The starting design is an antibody Fv modelled against the MI domain of the pre-mRNA-splicing factor CWC22 from Eremothecium gossypii, where it sits on a largely helical, lysine-rich surface. All structures and binding outcomes here are computed, not measured.

Target: QYKKQIYLILKGSLTGDEAAHKLLKLRPDASQKATIVEIVVKACAQEQTYTKFYGILAERLCGSHRNWPTSFTNLFRDLYGTLHEFEPNQLRNMGKFWGHMLAADHIGLNLFECVHL

Starting design: VH: QVQLVESGGGVVRPGRSLRLSCAASGFTFSNYAMNWVRQAPGKGLEWVAYINYDSSEIYYRDSVKGRFTISRDDSKNTLYLQMNSLRTEDTAVYYCARAGILDDDDGSNIGVLEVWGLGTTVTVSS VL: DIVMTQSPLSLSVTPGEPASISCRSSQSLLALGFVDLLDWYLQKPGHSPQLLIYLADLRASGVPDRFSGSGSGTEYTLKISRVEAEDVGVYYCMQGFQPPYTFGQGTKLEIK

The two are predicted to dock like this:
């Protein structure tokens, strides 16, 4: 039911700004933020092609409270260990999403600690 | 009030064309994906075509590909279905349907058909 | 194409008694690991279809709480706890998982 509410907000919004506004109105706690970021990234991965909707959404969340960048960073580290479970299209969309996040400077270079040789 | 009204149905011979219109009111038409769904006499519902809010994604059922064209004119709040090379099996009531769950004027990409028109009847007979 | 199979195709119920309609899909409709893209519609005699249940178990606005949906993956159920005369019509499930979007064959509900 909570996850379905998040899904409806994502699919019912035309822009990332609109979606971020609706998500923040839910006043999510730390555990709920972790759930939201997981759904955001997975929904992005399952799109046919990457859209700026997801990057803009994540930027707005990250600009609202420091726990959002932390939640996205933790998710990246968790997902990196399971990349073999994703289809090539999903990996492409995820790569574009994380590239956006790095370019917007909401997640740091320490992200690459889990990508080491 | 939210409303969809179809028009343009009629009786035509096989091989001819018809253009259906669906006039929308009571919501921001340009925010929503739209669908055509048809129902042959005494039969069930059959999805026909989909167009998203900015016309960048369009899908058809296989049996109408190449013959039917869905389009929209947001300045007129109108959805269209151009039906060419009509066949007797295209005989049906045609409904337009708005995708998405209305919470207020927010748009939606959910494929849930919350708002339906009254339908317009197309009869293709020789 | 995802095939949607309903059972029964016809149902006759005494007013006040429960009714149950089953819908099965030829492949999973579960998206993102948690949301089933399966909806239920009712078409009353002489009317356009109307949405009853969306995302498997969420009631649409104005739908009485005697209607409930359940199921996941490939099997879904619509239940009416106490059938009323106004519930007469044909019930359809529909998958919104991938185009071409498809409906079940319909279940006609009648009052005994």

Numbering is sequential along each chain. Light-chain Leu32, Phe34, Val35, Leu37 and Leu55 surround target Tyr7, while light-chain Asp57 pairs with target Lys4. The heavy chain's CDR3 loop meets target Leu8, Lys11 and Lys22, and heavy-chain Asn31 and Tyr53 rest against target Leu14.

Does serine in place of heavy-chain Asp106 impair binding? No, predicted binding improves slightly. The aspartate forms a salt bridge with target Lys22 but lies near the negative target Glu18. Serine probably relieves that repulsion while hydrogen-bonding to the target's Lys22 and Gly12 backbone, and heavy-chain Asp104 takes over the salt bridge. The change is carried forward.

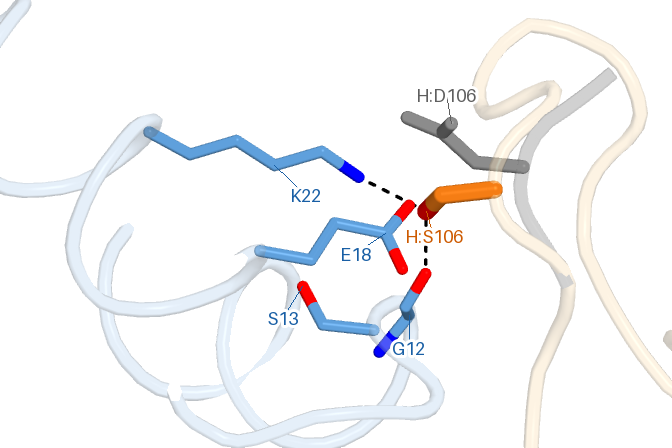
Serine (orange) in place of heavy-chain Asp106 (gray), with target Gly12, Ser13, Glu18 and Lys22 (blue). These views use one predicted model apiece and draw its polar contacts as dashes; the discussion ignores those that don't recur across predictions.

Phenylalanine in place of light-chain Leu37: keep or toss? Toss; predicted binding is far worse. Leucine packs against target Tyr7, and a rigid ring may crowd that spot, but this variant cannot be placed reliably enough to tell.

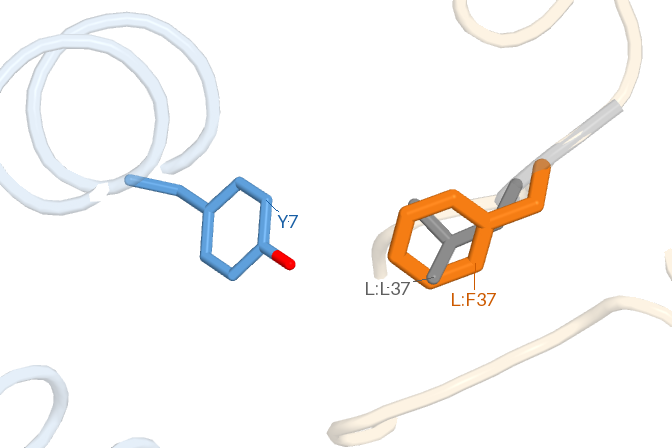
Phenylalanine at light-chain 37, with target Tyr7.

How would you rate aspartate and isoleucine in place of heavy-chain Asn109 and Val112, with leucine and isoleucine in place of light-chain Ala31 and Leu37? Slightly harmful, by prediction. Light-chain Leu31 reaches target Tyr7, but heavy-chain residues 106 and 109 lose their hydrogen bonds to the target backbone, which may outweigh the added packing.

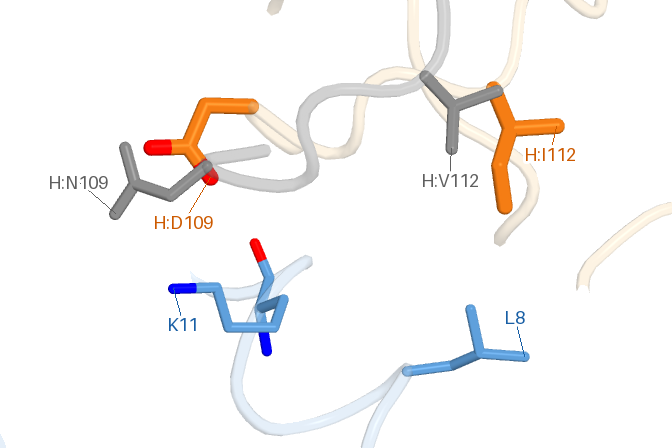
Aspartate and isoleucine at heavy-chain 109 and 112, with target Leu8 and Lys11.

Is the variant with tyrosine in place of light-chain Leu55 predicted to bind more tightly than the best design so far? No, computed binding is essentially unchanged, so leucine stays. Both residues pack against target Tyr7 and Leu8 and hydrogen-bond through their backbone to target Lys4, suggesting that either bulky side chain serves.

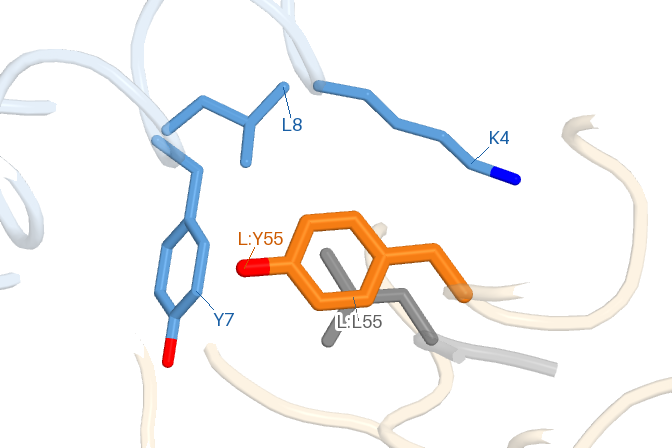
Tyrosine at light-chain 55, with target Lys4, Tyr7 and Leu8.

Are aspartate and threonine in place of heavy-chain Asn109 and Ile110, with isoleucine in place of light-chain Leu37, beneficial, detrimental or neutral? Neutral in the model, and none is adopted. Each new residue preserves its predecessor's contacts among target Tyr7, Leu8 and Lys11.

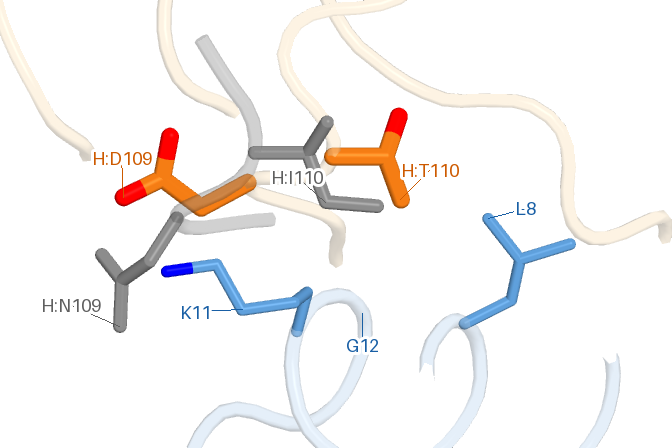
Aspartate and threonine at heavy-chain 109 and 110, with target Leu8 and Lys11.

Is the target expected to be bound less tightly with tyrosine in place of heavy-chain Ser106? No, predicted binding is about equal, and serine stays. Tyrosine trades hydrogen bonds with target Gly12 and Lys22 for one with target Gln5, plus packing along target Gln5, Leu8 and Ile9, apparently an even exchange.

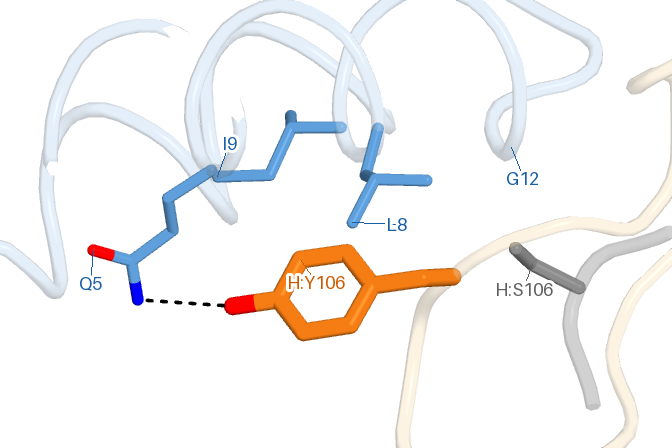
Tyrosine at heavy-chain 106, with target Gln5, Leu8 and Ile9 and the previous binder overlaid on the new pose.

Do tyrosine and glutamate in place of heavy-chain Asp104 and Asn109, with serine in place of light-chain Leu32, impair binding? Yes, modelled binding is impaired. Serine hydrogen-bonds to target Gln46 but gives up leucine's packing against target Tyr7 and Ala43. Tyrosine reaches target Lys25, abandoning the salt bridge to target Lys22. Either loss could matter.

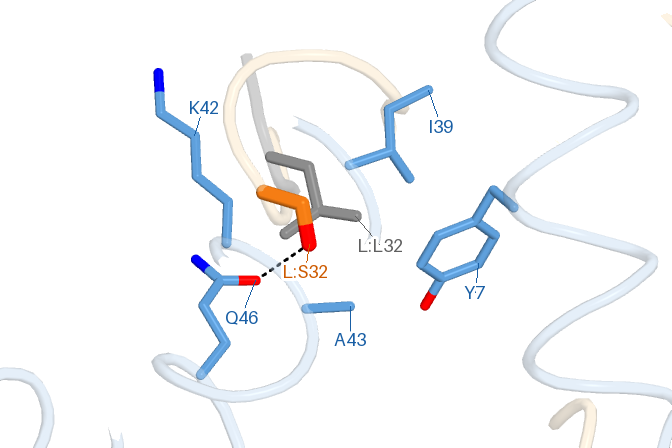
Serine at light-chain 32, with target Tyr7, Lys42, Ala43 and Gln46.

Phenylalanine and asparagine in place of heavy-chain Tyr53 and Ser106, with valine in place of light-chain Leu32: keep or toss? Toss; predicted binding worsens. Phenylalanine still covers target Leu14, and valine retains most of leucine's contacts. However, asparagine loses the bond to target Gly12, and light-chain Phe34 and Leu55 slip off target Tyr7, possibly loosening the interface.

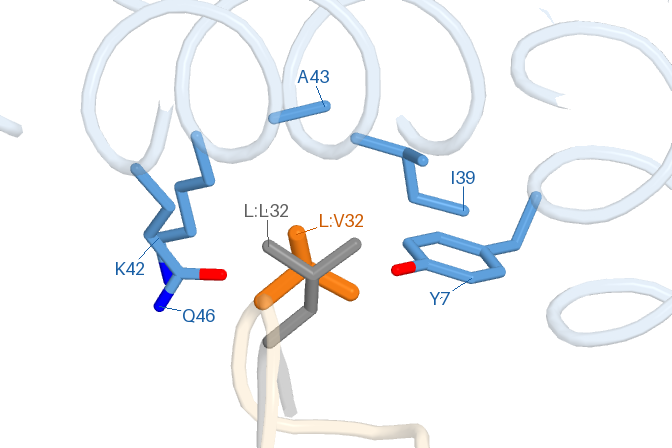
Valine at light-chain 32, with target Tyr7, Lys42, Ala43 and Gln46.

How would you rate serine and asparagine in place of heavy-chain Tyr53 and Asp104, with serine and isoleucine in place of light-chain Phe34 and Leu58? Harmful, the prediction suggests. The small serines surrender the rings' packing against target Leu14, Tyr7 and Ile39, and neutral asparagine cannot form the salt bridge with target Lys22. These losses come together, so none can be singled out.

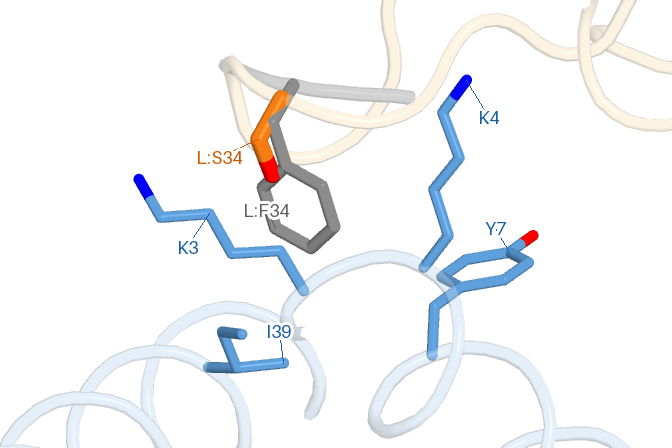
Serine at light-chain 34, with target Lys3, Tyr7 and Ile39.

Is predicted binding tighter with threonine and asparagine in place of heavy-chain Tyr59 and Asp104, and glutamate in place of light-chain Phe34? No; it is computed to be weaker. Glutamate gains a salt bridge with target Lys3 but leaves target Tyr7 and Ile39. The heavy chain also loses a hydrogen bond to target Gln48 and its salt bridge to target Lys22. The new charge pair seems insufficient compensation.

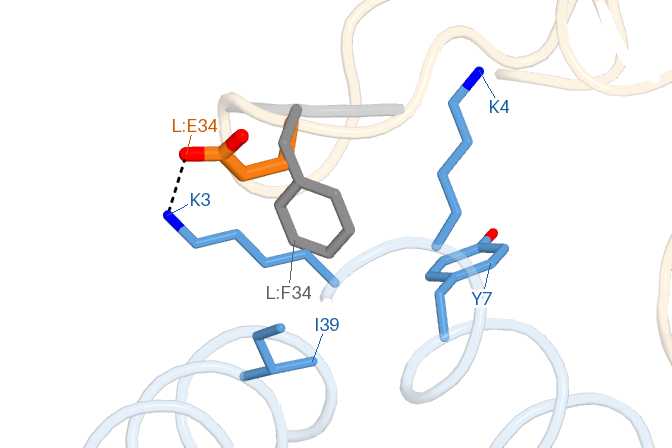
Glutamate at light-chain 34, with target Lys3, Tyr7 and Ile39.

Are serine and aspartate in place of heavy-chain Asn31 and Ser106, with asparagine in place of light-chain Asp57, beneficial, detrimental or neutral? Detrimental, by prediction. The salt bridge to target Lys4 becomes a hydrogen bond, the one to target Lys22 disappears, and contact with target Leu14 thins. The restored aspartate also lacks serine's hydrogen bonds. Weaker charge pairing plausibly contributes.

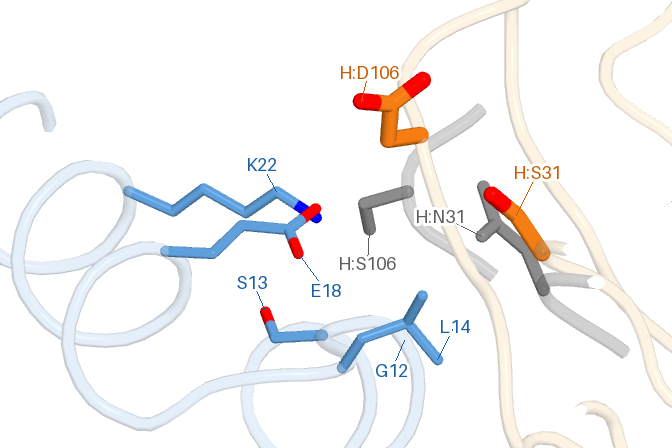
Serine and aspartate at heavy-chain 31 and 106, with target Leu14, Glu18 and Lys22.

Is the target predicted to be held less tightly with methionine in place of heavy-chain Ile110? No, modelled binding is about the same, and isoleucine stays. Flexible methionine remains against target Lys11 and exchanges target Leu8 for Tyr7, apparently supplying comparable nonpolar contact.

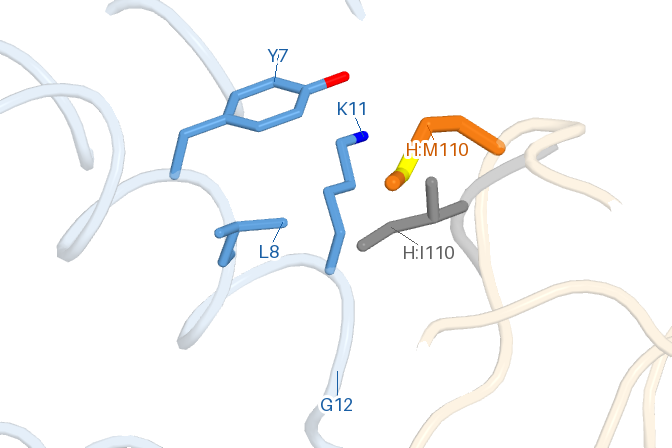
Methionine at heavy-chain 110, with target Tyr7, Leu8 and Lys11.

Do serine, glycine and aspartate in place of heavy-chain Leu102, Ser108 and Asn109, with leucine in place of light-chain Ala31, impair binding? No, predicted binding improves, and all four are carried forward. Leucine reaches target Tyr7 and Gln46, where alanine makes no lasting contact, and aspartate retains the backbone bond to target Lys11. Both changes also appear in an earlier, slightly worse variant, so context seems to matter; perhaps glycine helps the loop settle.

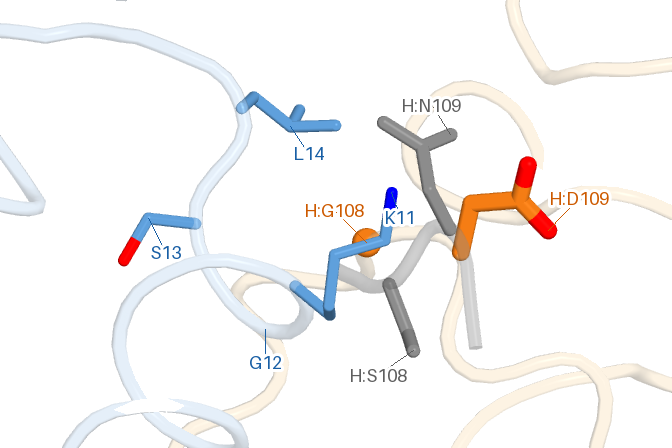
Glycine and aspartate at heavy-chain 108 and 109, with target Lys11 through Leu14.

Tyrosine and threonine in place of heavy-chain Ala99 and Ile110, with isoleucine in place of light-chain Leu37: keep or toss? Toss; computed binding worsens slightly. The changed positions show no difference in contacts to explain this, although light-chain Leu31 lets go of target Gln46.

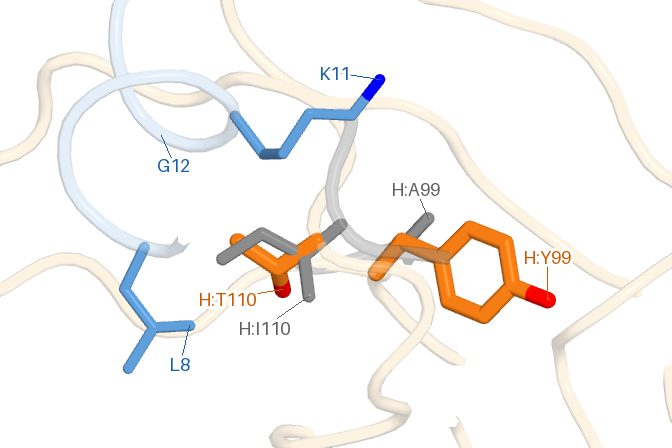
Tyrosine and threonine at heavy-chain 99 and 110, with target Leu8 and Lys11.

How would you rate valine, threonine and isoleucine in place of heavy-chain Ile101, Ile110 and Val112? Neutral, as modelled, so this variant is set aside. Valine adds packing against target Leu8, perhaps offset by light-chain contacts lost at target Tyr7, Lys42 and Gln46.

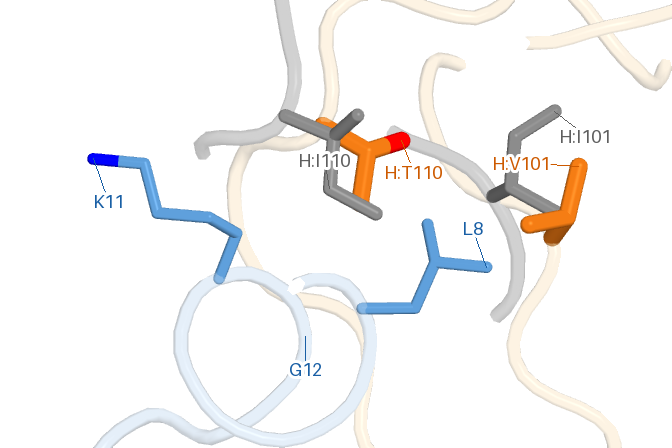
Valine and threonine at heavy-chain 101 and 110, with target Leu8 and Lys11.

Is threonine in place of heavy-chain Ile110, on its own, expected to tighten binding? No; predicted binding is slightly weaker. The smaller, more polar residue holds target Lys11 but loses target Leu8, and the salt bridge to target Lys22 breaks. Threonine does reach that leucine in earlier combinations, so its small cost may depend on its neighbours.

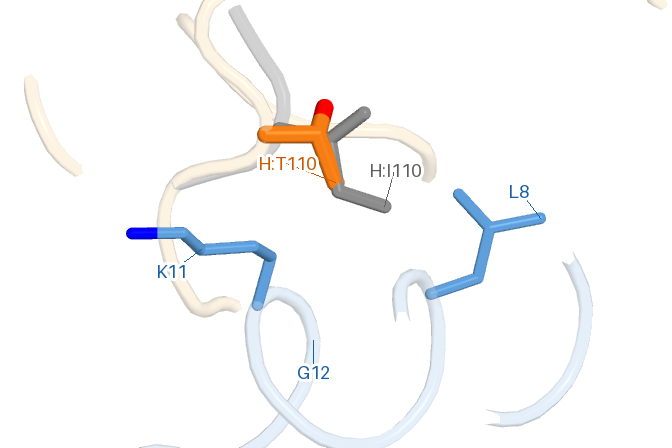
Threonine at heavy-chain 110, with target Leu8, Lys11 and Gly12.

Are histidine and aspartate in place of heavy-chain Tyr59 and Ser106, with glycine in place of light-chain Leu55, beneficial, detrimental or neutral? Strongly detrimental, by prediction. Glycine removes a side chain covering target Tyr7 and Leu8, and aspartate may repel target Glu18. No reliable arrangement of the complex emerges, so both explanations are conjecture.

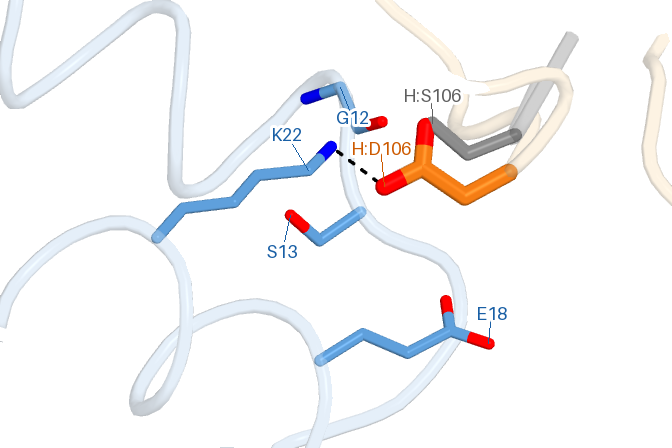
Aspartate at heavy-chain 106, with target Gly12, Glu18 and Lys22.

Is the target predicted to be bound less tightly with isoleucine in place of both heavy-chain Val112 and light-chain Leu37, and leucine in place of light-chain Phe97? No, modelled binding is slightly tighter, making this the best design so far. Light-chain Ile37 still meets target Tyr7, heavy-chain Ile112 only grazes target Leu8, and light-chain Leu97 makes no lasting contact. The benefit may be indirect, since heavy-chain Asp109 gains a salt bridge with target Lys11.

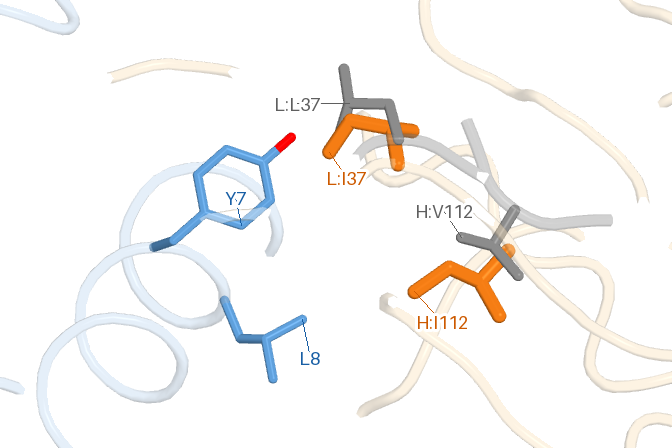
Isoleucines at light-chain 37 and heavy-chain 112, with target Tyr7 and Leu8.

Does threonine in place of heavy-chain Ile110, with glutamate in place of light-chain Leu31 and phenylalanine in place of light-chain Leu97 and Pro99, impair binding? No; predicted binding is about the same, and the changes are not adopted. Glutamate still packs against target Tyr7, and neither phenylalanine engages the target. Threonine's reduced packing and a lost salt bridge to target Lys11 may be balanced by heavy-chain Asp104 no longer lying near target Glu18.

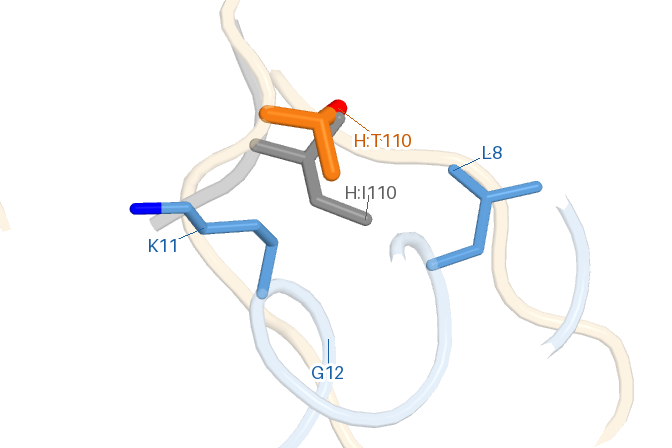
Threonine at heavy-chain 110, with target Leu8, Lys11 and Gly12.

The best design overall carries heavy-chain Ser102, Ser106, Gly108, Asp109 and Ile112, with light-chain Leu31, Ile37 and Leu97. Its predicted binding is far better than the starting design's, though confidence in the modelled interface is moderate.

Final design: VH: QVQLVESGGGVVRPGRSLRLSCAASGFTFSNYAMNWVRQAPGKGLEWVAYINYDSSEIYYRDSVKGRFTISRDDSKNTLYLQMNSLRTEDTAVYYCARAGISDDDSGGDIGILEVWGLGTTVTVSS VL: DIVMTQSPLSLSVTPGEPASISCRSSQSLLLLGFVDILDWYLQKPGHSPQLLIYLADLRASGVPDRFSGSGSGTEYTLKISRVEAEDVGVYYCMQGLQPPYTFGQGTKLEIK

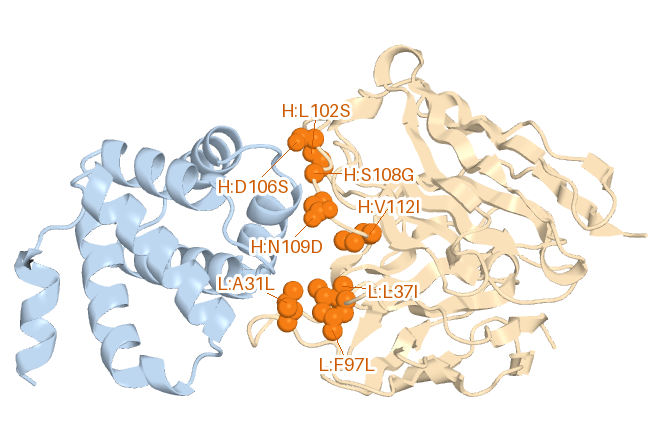
The final complex, with the target pale blue, the binder pale orange and the changed side chains as orange spheres.

The predictions favor a nonpolar cluster around target Tyr7: light-chain Leu32, Phe34 and Val35, leucine or isoleucine at 37, and leucine or tyrosine at 55, probably helped by a side chain longer than alanine at 31. On the heavy chain, they favor isoleucine or methionine at 110, an aromatic residue at 53 against target Leu14, and an uncharged hydrogen-bonding residue such as serine at 106. Light-chain Asp57 and heavy-chain Asp109 and Asp104 complement target Lys4, Lys11 and Lys22, respectively.

The predictions argue strongly against phenylalanine at light-chain 37, and mildly against aspartate at heavy-chain 106 or threonine at heavy-chain 110. With less certainty, because these changes come only in combinations, they also discourage small or polar residues at light-chain 32, 34 and 55, and removing the aspartates that pair with the target's lysines.